The target was the ribonuclease VapC from Actinomycetes.

Target sequence: MTLAVVDASVLAAFYAVDDSRRARIAERLSIGDTLFAPAHLDVEIVSALRGMALGIPELDRIVPEALAHLARFPIRRMPLSPLLNRAWELRDNLTVYDAAYVALAERLNAVLVTCDAKLANASGPECTFEQIA

Starting antibody Fv, with its heavy and light chains each numbered sequentially: VH: QVQLKESGPDLVQPSQTLSLTCTVSGFSLTSYGVHWVRQPPGKGLEWVGTLWGGGGTNYNSALKSRLSISRDTSKNQVFLKLSSLETEDTAMYYCTRAHYIFPVPIFFFYWGQGTSVTVSS VL: DIQMTQTTSSLSASLGDRVTFSCRASQDIGKGLNWYQQKPDGTVKLLIFYADILLSGVPSRFSGSGSGTDYSLTIANLEQEDFATYFCQQNDPTTSTFGSGTKLEIK

A model of the two together, with the target as the first chain:
């Protein structure tokens, strides 16, 4: 039983990205850890869905099912405002979007689960990473 | 604006290595995978293999020992290499980009025109 | 590996006819079945995905149905441009399998 922060790369691969790791991601999300993410996760996934649906209007009818599934997914969405100062400290090493995930993982003393090797290898973060390769 | 175009030799000899290029535009190879599909003359479509957006590969088990798929993301190119060619590798070769949105499994919406390859001595 | 079976290799029909193409999966694929049209010049395009979702730009005389292991593509009011070969296809997360195809010949 551990606390885990999941980032957008993990959920984007599950919902909206052509990625070989989808089965491994589904398995990892099912092991019973308590899952957390900063609240902007949802907007990042909506953006990925929008990108995948672009130019194919038939997918506009499917996106609501994916959004409903995401909204009910057992991830605790955490407010951004407590994370802002730490995200700012990391601004030279990470995008602010990624830095919010790191800030949350550090605050919760949780592992940060990611598909992004650049994030997992970045200097500056003080959290433990779990990279899904 | 999404486009894929296959290129490579149209005639190759048995035992040689086939090298094909899929040149893409309108998307990033790190965001979307590229799939190779071939069609031998008079036969159906056969999936060859995939280079996923994350860089991983999966290959048709019948071809796996002879197949390598790679990319150069800065040139927007995906490469197919098939070694130890046999006459049965004669086919039209297509590259295609898949789409995926949960819960709908992958479907191939964008296709290249295909390139014809003949393996003959 | 999931096998996709299209038992009919060719169909002959007249303009205006209704034709139905069949595709069977070796196991339940949960509506994860796609239909493609290949024109005589080799051009391939997607017609239907997820068993029954018709792409815009594909005429409404095309429809798909099925679930589990049995799937169908139907063309009502057959037109000259429908002369082509039709393939079904599925994905088993990391692999893809096509049926052998059914060629539609218009009399």
């Amino acid at each position: 039983m551990t606390l885990a922060v999941v980032d957008a790369s993990v959920l984007a691969a599950f919902y909206a990205v052509d990625d070989s790791r989808r089965a491994r991601i589904a398995e990892r999300l099912s092991i019973g850890d308590t899952l957390f993410a900063p609240a902007h996760l949802d907007v990042e996934i909506v953006s990925a869905l929008r990108g995948m649906a672009l130019g194919i209007p038939e997918l506009d009818r499917i996106v609501p099912e994916a959004l409903a599934h995401l909204a009910r997914f057992p991830i605790r969405r955490m407010p951004l405002s407590p994370l802002l100062n730490r995200a700012w400290e990391l601004r030279d090493n990470l995008t602010v979007y990624d830095a919010a995930y790191v800030a949350l993982a550090e605050r919760l003393n949780a592992v940060l689960v990611t598909c992004d090797a650049k994030l997992a290898n970045a200097s500056g973060p003080e959290c433990t990473f779990e990279q899904i390769a | 604006q999404v486009q894929l175009k296959e290129s490579g030799p149209d005639l190759v000899q048995p035992s040689q290595t086939l090298s094909l290029t899929c040149t893409v535009s309108g998307f990033s190879l790190t965001s979307y995978g590229v799939h190779w599909v071939r069609q031998p003359p008079g036969k159906g479509l056969e999936w060859v293999g995939t280079l996923w957006g994350g860089g991983g590969t999966n290959y048709n088990s019948a071809l796996k020992s002879r197949l390598s798929i790679s990319r150069d993301t800065s040139k927007n190119q995906v490469f197919l290499k098939l070694s130890s060619l046999e006459t049965e590798d004669t086919a039209m070769y297509y590259c295609t980009r898949a789409h995926y949105i949960f819960p709908v499994p992958i479907f191939f919406f964008y296709w290249g025109q295909g390139t014809s390859v003949t393996v003959s001595s | 590996d999931i096998q996709m079976t299209q038992t009919t290799s060719s169909l002959s029909a007249s303009l205006g006819d209704r034709v139905t193409f069949s595709c069977r999966a070796s196991q339940d694929i949960g509506k994860g079945l796609n239909w493609y049209q290949q024109k005589p010049d080799g051009t391939v395009k997607l017609l239907i995905f997820y068993a029954d979702i018709l792409l815009s730009g594909v005429p409404s005389r095309f429809s798909g149905s099925g679930s589990g292991t049995d799937y169908s593509l139907t063309i009502a009011n057959l037109e000259q441009e429908d002369f082509a070969t039709y393939f079904c296809q599925q994905n088993d997360p990391t692999t893809s399998t096509f049926g052998s195809g059914t060629k539609l010949e218009i009399k």

Nothing was measured at the bench: all structures and effects on binding are a model's predictions.

The first candidate combined heavy Y100->R and F102->L in CDR-H3. Heavy Y100 had hydrogen-bonded to the backbone of target F14 and lain against F14, Y15, A16 and R22, while heavy F102 had touched target F14, Y15 and H69. The pair was predicted to be harmful. The leucine kept those contacts, but the arginine, despite new backbone hydrogen bonds, traded most of the ring's packing for a positive charge beside target R22. Repulsion was a plausible cause.

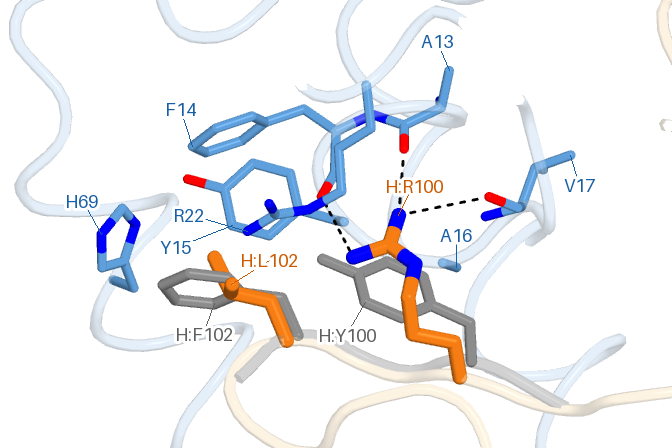
Heavy Y100->R and F102->L near target F14, Y15, R22 and H69, with old side chains gray, new ones orange and target residues blue. These views use one predicted model apiece and draw its polar contacts as dashes; the discussion ignores those that don't recur across predictions.

Next came heavy Y32->S in CDR-H1 and light L55->R in CDR-L2, whose original residues had rested on target M52 and E58, respectively. The modelled interface improved, and this became the working design. Neither new side chain made much contact, and light S56 lost its side-chain hydrogen bond to target E58. However, heavy G53 gained a backbone hydrogen bond with target D18, so the benefit may have come from loops settling differently.

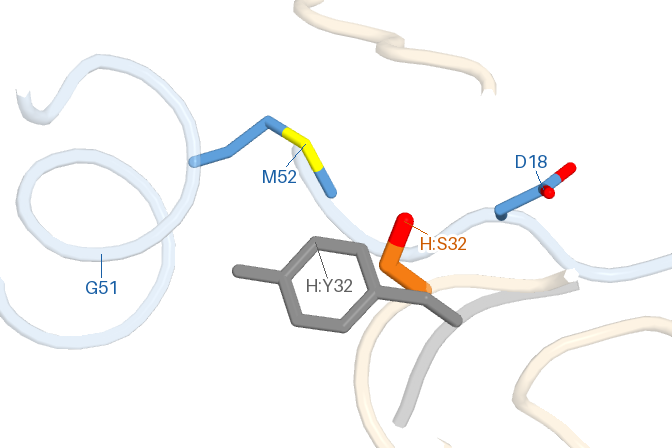
Heavy Y32->S with target D18, G51 and M52.

Heavy G54->D changed a CDR-H2 glycine that had only grazed target D18, D19 and R21. The candidate was predicted to bind more tightly and was carried forward. The aspartate hydrogen-bonded to the side chain and backbone of target S20 and formed a salt bridge with R21. These polar partners apparently outweighed the like charge of nearby target D19.

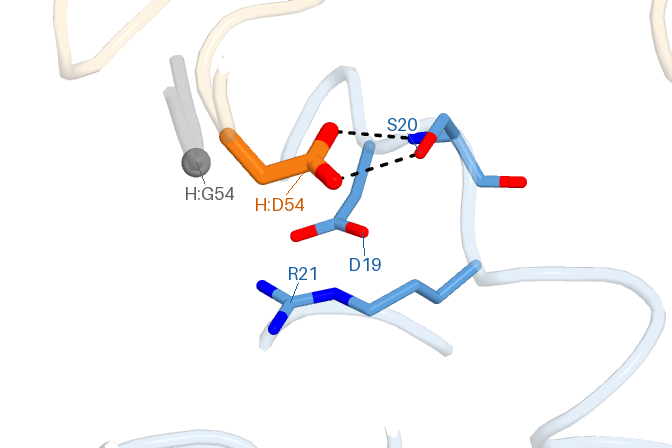
Heavy G54->D with target D19, S20 and R21.

Heavy S32->G was then paired with heavy G33->Y. The serine had skimmed target D18, and the glycine had hydrogen-bonded to it through its backbone. This was predicted to be severely damaging and was discarded. The model could not place the antibody reliably, so any explanation was tentative, but a tyrosine may not fit where the backbone approaches the target so closely.

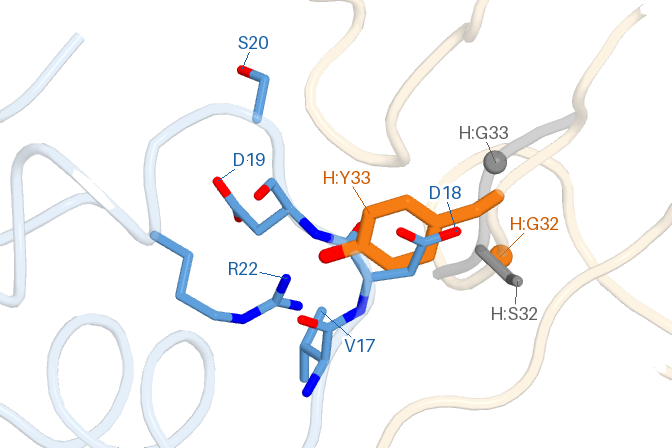
Heavy G33->Y and S32->G, laid onto the earlier design's pose, near target V17 to S20 and R22.

Another candidate carried heavy F107->M, light F49->Y and light I53->Q. Heavy F107 had brushed target L59, the framework residue light F49 had lain on target E58 and L59, and light I53 on E58 and I62. The modelled interface deteriorated, and the trio was dropped. The methionine and tyrosine reached target I62, and the tyrosine hydrogen-bonded to R61, but the glutamine made little contact. Elsewhere, heavy H35 lost its hydrogen bond to target D18 and heavy D54 its salt bridge, suggesting an unfavorable shift in pose.

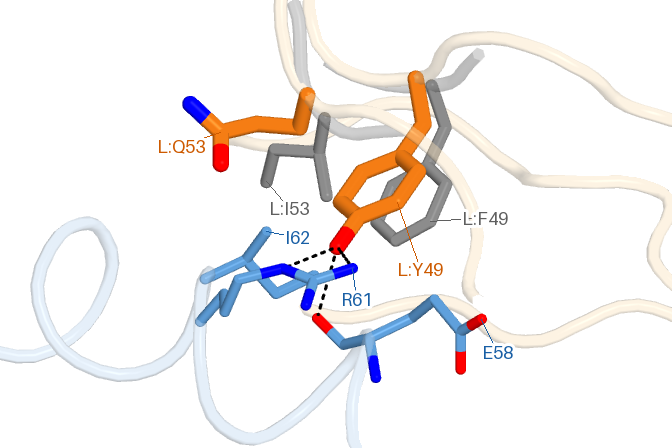
Light F49->Y and I53->Q with target E58, R61 and I62, the old binder laid onto the new pose.

Heavy W52->N, F102->M and F109->L each replaced an aromatic residue. The tryptophan had covered target D18 to S20, heavy F102 had met target F14, Y15 and H69, and heavy F109 had touched target I56. Predicted to bind more weakly, the candidate was set aside. Most contacts survived, the asparagine hydrogen-bonded to target D18, and light R55 gained a salt bridge with target E58. The methionine no longer reached target F14, however, and thinner packing may have been the cost.

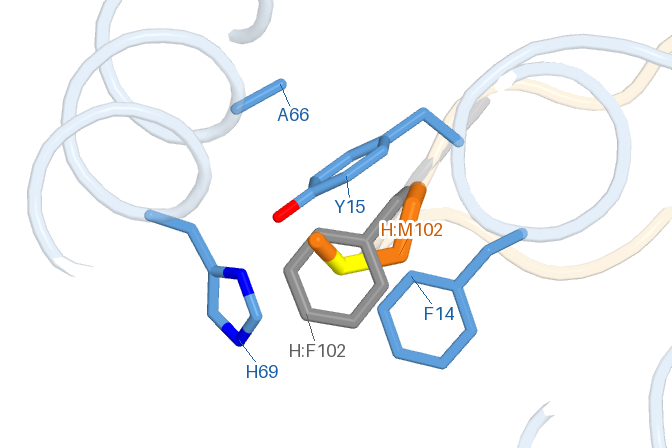
Heavy F102->M with target F14, Y15, A66 and H69.

Heavy S32->E and Y100->H altered the serine at the edge of target D18 and the tyrosine lying along target F14 to A16 and R22. The pair was predicted to be very harmful and was not kept. The histidine retained only target R22, while heavy G33 and G53 lost their backbone hydrogen bonds to target D18. Lost packing and a carboxylate near that aspartate could both have contributed.

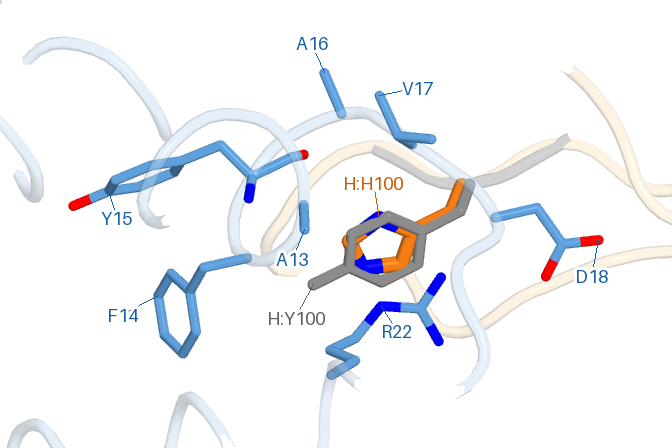
Heavy Y100->H with target A13 to D18 and R22.

Light P93->E changed a CDR-L3 proline that had no lasting contact with the target. It was predicted to be harmless, without enough benefit to replace the working design. The glutamate touched target A23 but formed no salt bridge, which probably left its charge with little to offer.

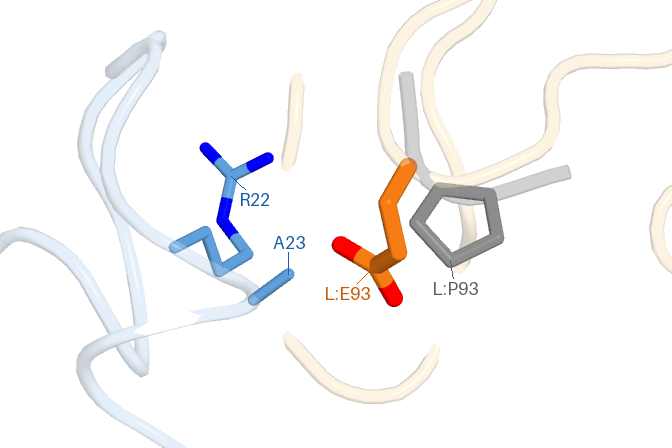
Light P93->E with target R22 and A23.

Heavy Y100->W came with light I53->S, replacing the ring on target F14 to A16 and R22 and the isoleucine on target E58 and I62. The combination was predicted to be tolerated, and the working design stayed unchanged. The tryptophan lay on target V17, with a hydrogen bond between their backbones, and the serine hydrogen-bonded to target R61. These gains seemed to balance the losses, which included the salt bridge from heavy D54.

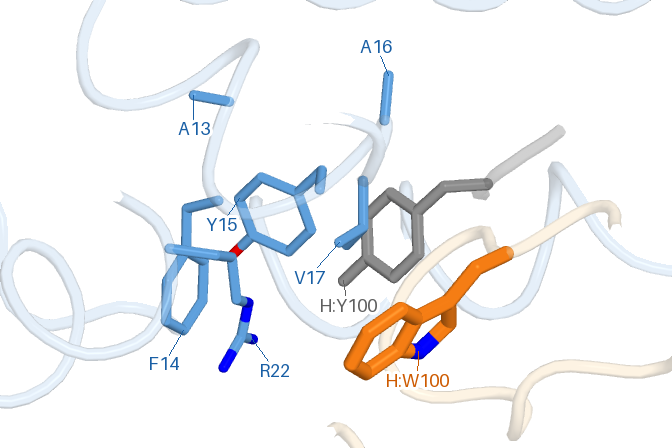
Heavy Y100->W with target A13 to V17 and R22.

Heavy Y100->R was also tried with light S56->V. The tyrosine had occupied its site by target F14 and R22, and the serine's backbone had hydrogen-bonded to target E58. Binding was predicted to weaken, so neither mutation was retained. The valine preserved that bond and added packing on target E58. Suspicion therefore fell on the arginine, again close to target R22, although heavy H35 also lost its bond to target D18.

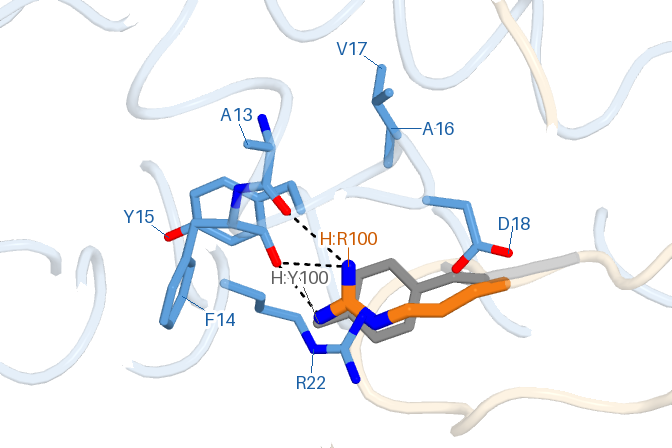
Heavy Y100->R with target A13 to D18 and R22.

Heavy Y100->R and F102->N together replaced the rings that had shared target F14 and Y15. The modelled interface deteriorated sharply, and the candidate was dropped. The arginine sat by target R22 without its backbone hydrogen bonds. The asparagine bonded to the backbone of target F14 but lost H69, and the heavy D54 salt bridge disappeared. A small polar group probably suited this aromatic patch poorly, compounding the charge repulsion.

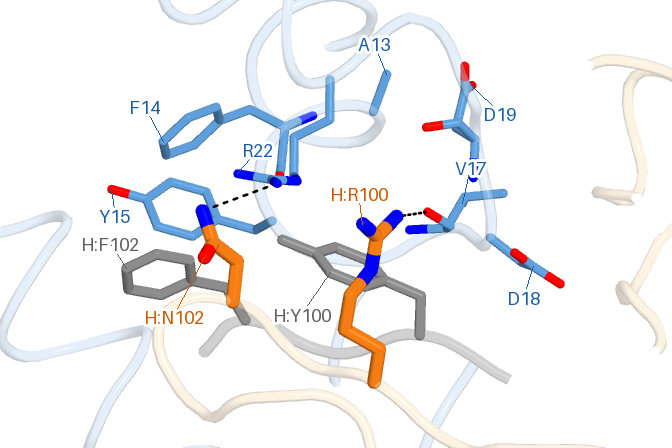
Heavy Y100->R and F102->N near target F14, Y15 and R22.

Heavy W52->G and I101->V shrank the tryptophan over target D18 to S20 and the isoleucine against target L49 and L59. The pair was predicted to be harmless but was not adopted. The glycine scarcely reached target D18, the valine moved onto target M52, and heavy I106 came to rest on D18. The contacts did not fully explain why losing so large a ring cost so little.

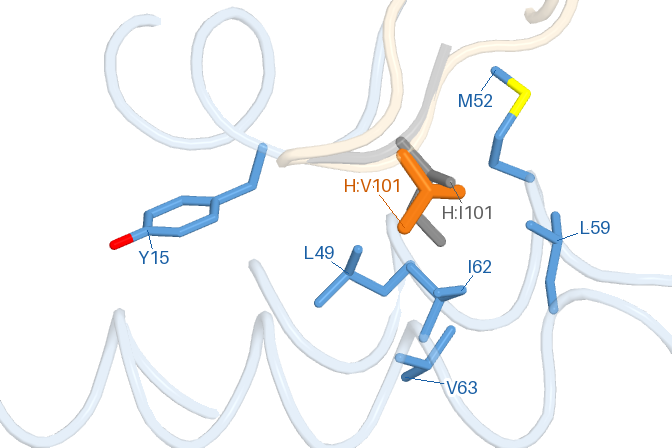
Heavy I101->V near target L49, M52, L59 and I62.

Heavy H99->I was combined with light S56->Q. The histidine had lain against target M52 and I56, and the serine had held target E58 through its backbone. The mutations were predicted to be advantageous and entered the working design. The isoleucine stayed on target I56, while the glutamine kept the backbone bond and added contact with P57. Heavy Y100 also reached target V17, and heavy I101 target I62. Better nonpolar packing was a likely reason, though neither mutation was tested alone.

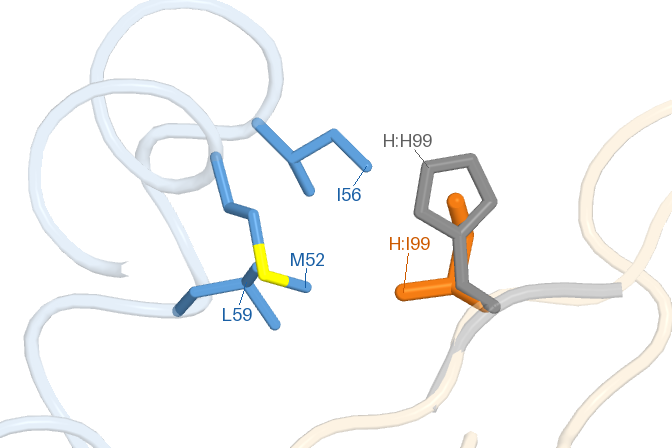
Heavy H99->I with target M52, I56 and L59.

Heavy I106->G, light I53->V and light P93->E followed. Heavy I106 had only brushed target D18, light I53 had by then touched target E58, R61 and I62, and the proline had no steady partner. The set was predicted to be helpful and was carried forward. The glycine made no lasting contact and the valine kept only target R61, but the glutamate now formed a salt bridge with target R22. Heavy G53 and Y100 gained backbone hydrogen bonds to target D18 and V17, respectively. Since the glutamate alone had been neutral earlier, the smaller side chains may have allowed a fit that put its charge to use.

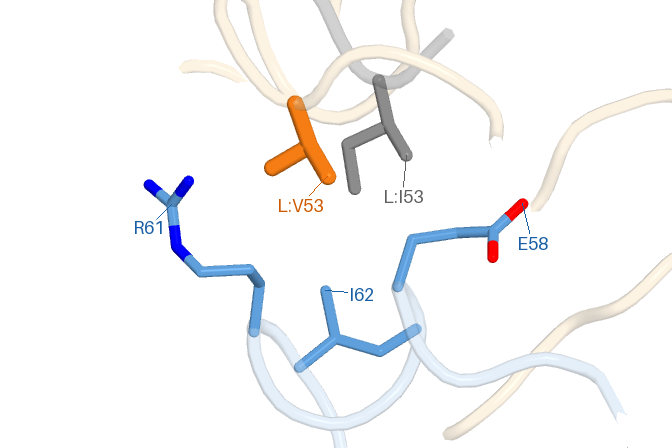
Light I53->V with target E58, R61 and I62.

Heavy G53->H and light E93->Q changed the glycine whose backbone bonded to target D18 and the glutamate paired with target R22. The candidate was predicted to bind more weakly and was set aside. The histidine hydrogen-bonded to target D19 instead of D18, and the glutamine offered R22 only a neutral hydrogen bond and packing. Heavy D54 and Y100 also lost hydrogen bonds to the target's backbone. Crowding of the loop and loss of the charge pair were both plausible causes.

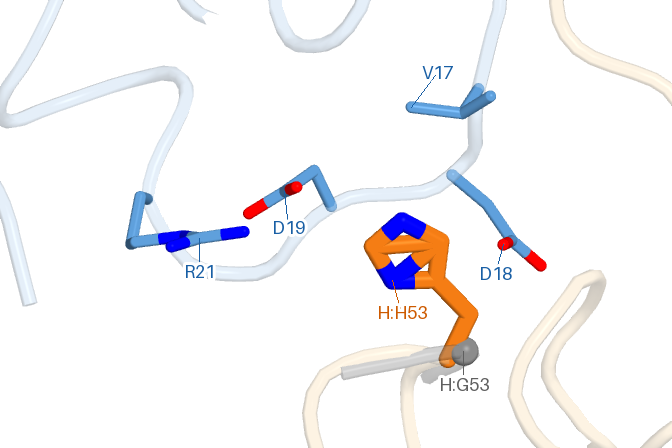
Heavy G53->H with target V17, D18, D19 and R21.

The best design carried heavy Y32->S, G54->D, H99->I and I106->G, with light I53->V, L55->R, S56->Q and P93->E. It was predicted to bind far more tightly than the starting antibody, with a confidently modelled interface.

Its sequence was: VH: QVQLKESGPDLVQPSQTLSLTCTVSGFSLTSSGVHWVRQPPGKGLEWVGTLWGDGGTNYNSALKSRLSISRDTSKNQVFLKLSSLETEDTAMYYCTRAIYIFPVPGFFFYWGQGTSVTVSS VL: DIQMTQTTSSLSASLGDRVTFSCRASQDIGKGLNWYQQKPDGTVKLLIFYADVLRQGVPSRFSGSGSGTDYSLTIANLEQEDFATYFCQQNDETTSTFGSGTKLEIK

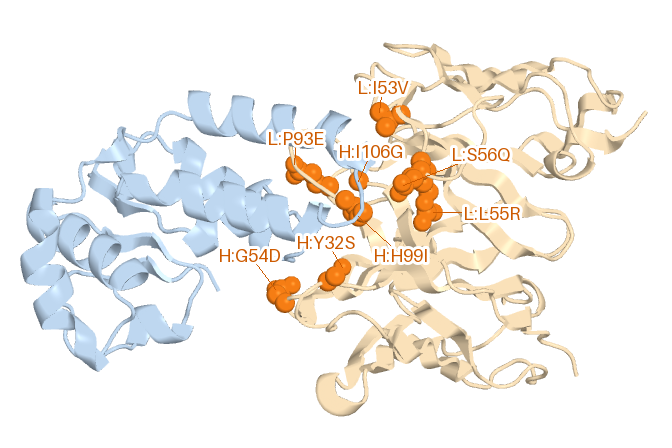
The whole final complex, with the target pale blue, the binder pale orange and side chains that differ from the start as orange spheres.

At the target's V17 to S20 loop, the predictions favored close backbone contact, with glycines at heavy 33 and 53, a small residue at heavy 32 and aspartate at heavy 54. That aspartate was the only mutation to help on its own, and it kept its hydrogen bonds to target S20 in the best design, though not its salt bridge. Large aromatics were preferred at heavy 100 and 102, against target V17 and the patch formed by F14, Y15 and H69. Target M52, I56, L59 and I62 suited nonpolar side chains at heavy 99, 101, 107 and 109 and light 49. Target R22 and R61 paired with the acidic light E93 and D52, while light Y50 hydrogen-bonded to target E65.

The predictions argued against positive charge beside target R22, bulk or negative charge crowding target D18, and giving up the ring at heavy 102, although each of these warnings came from mutations made in combination.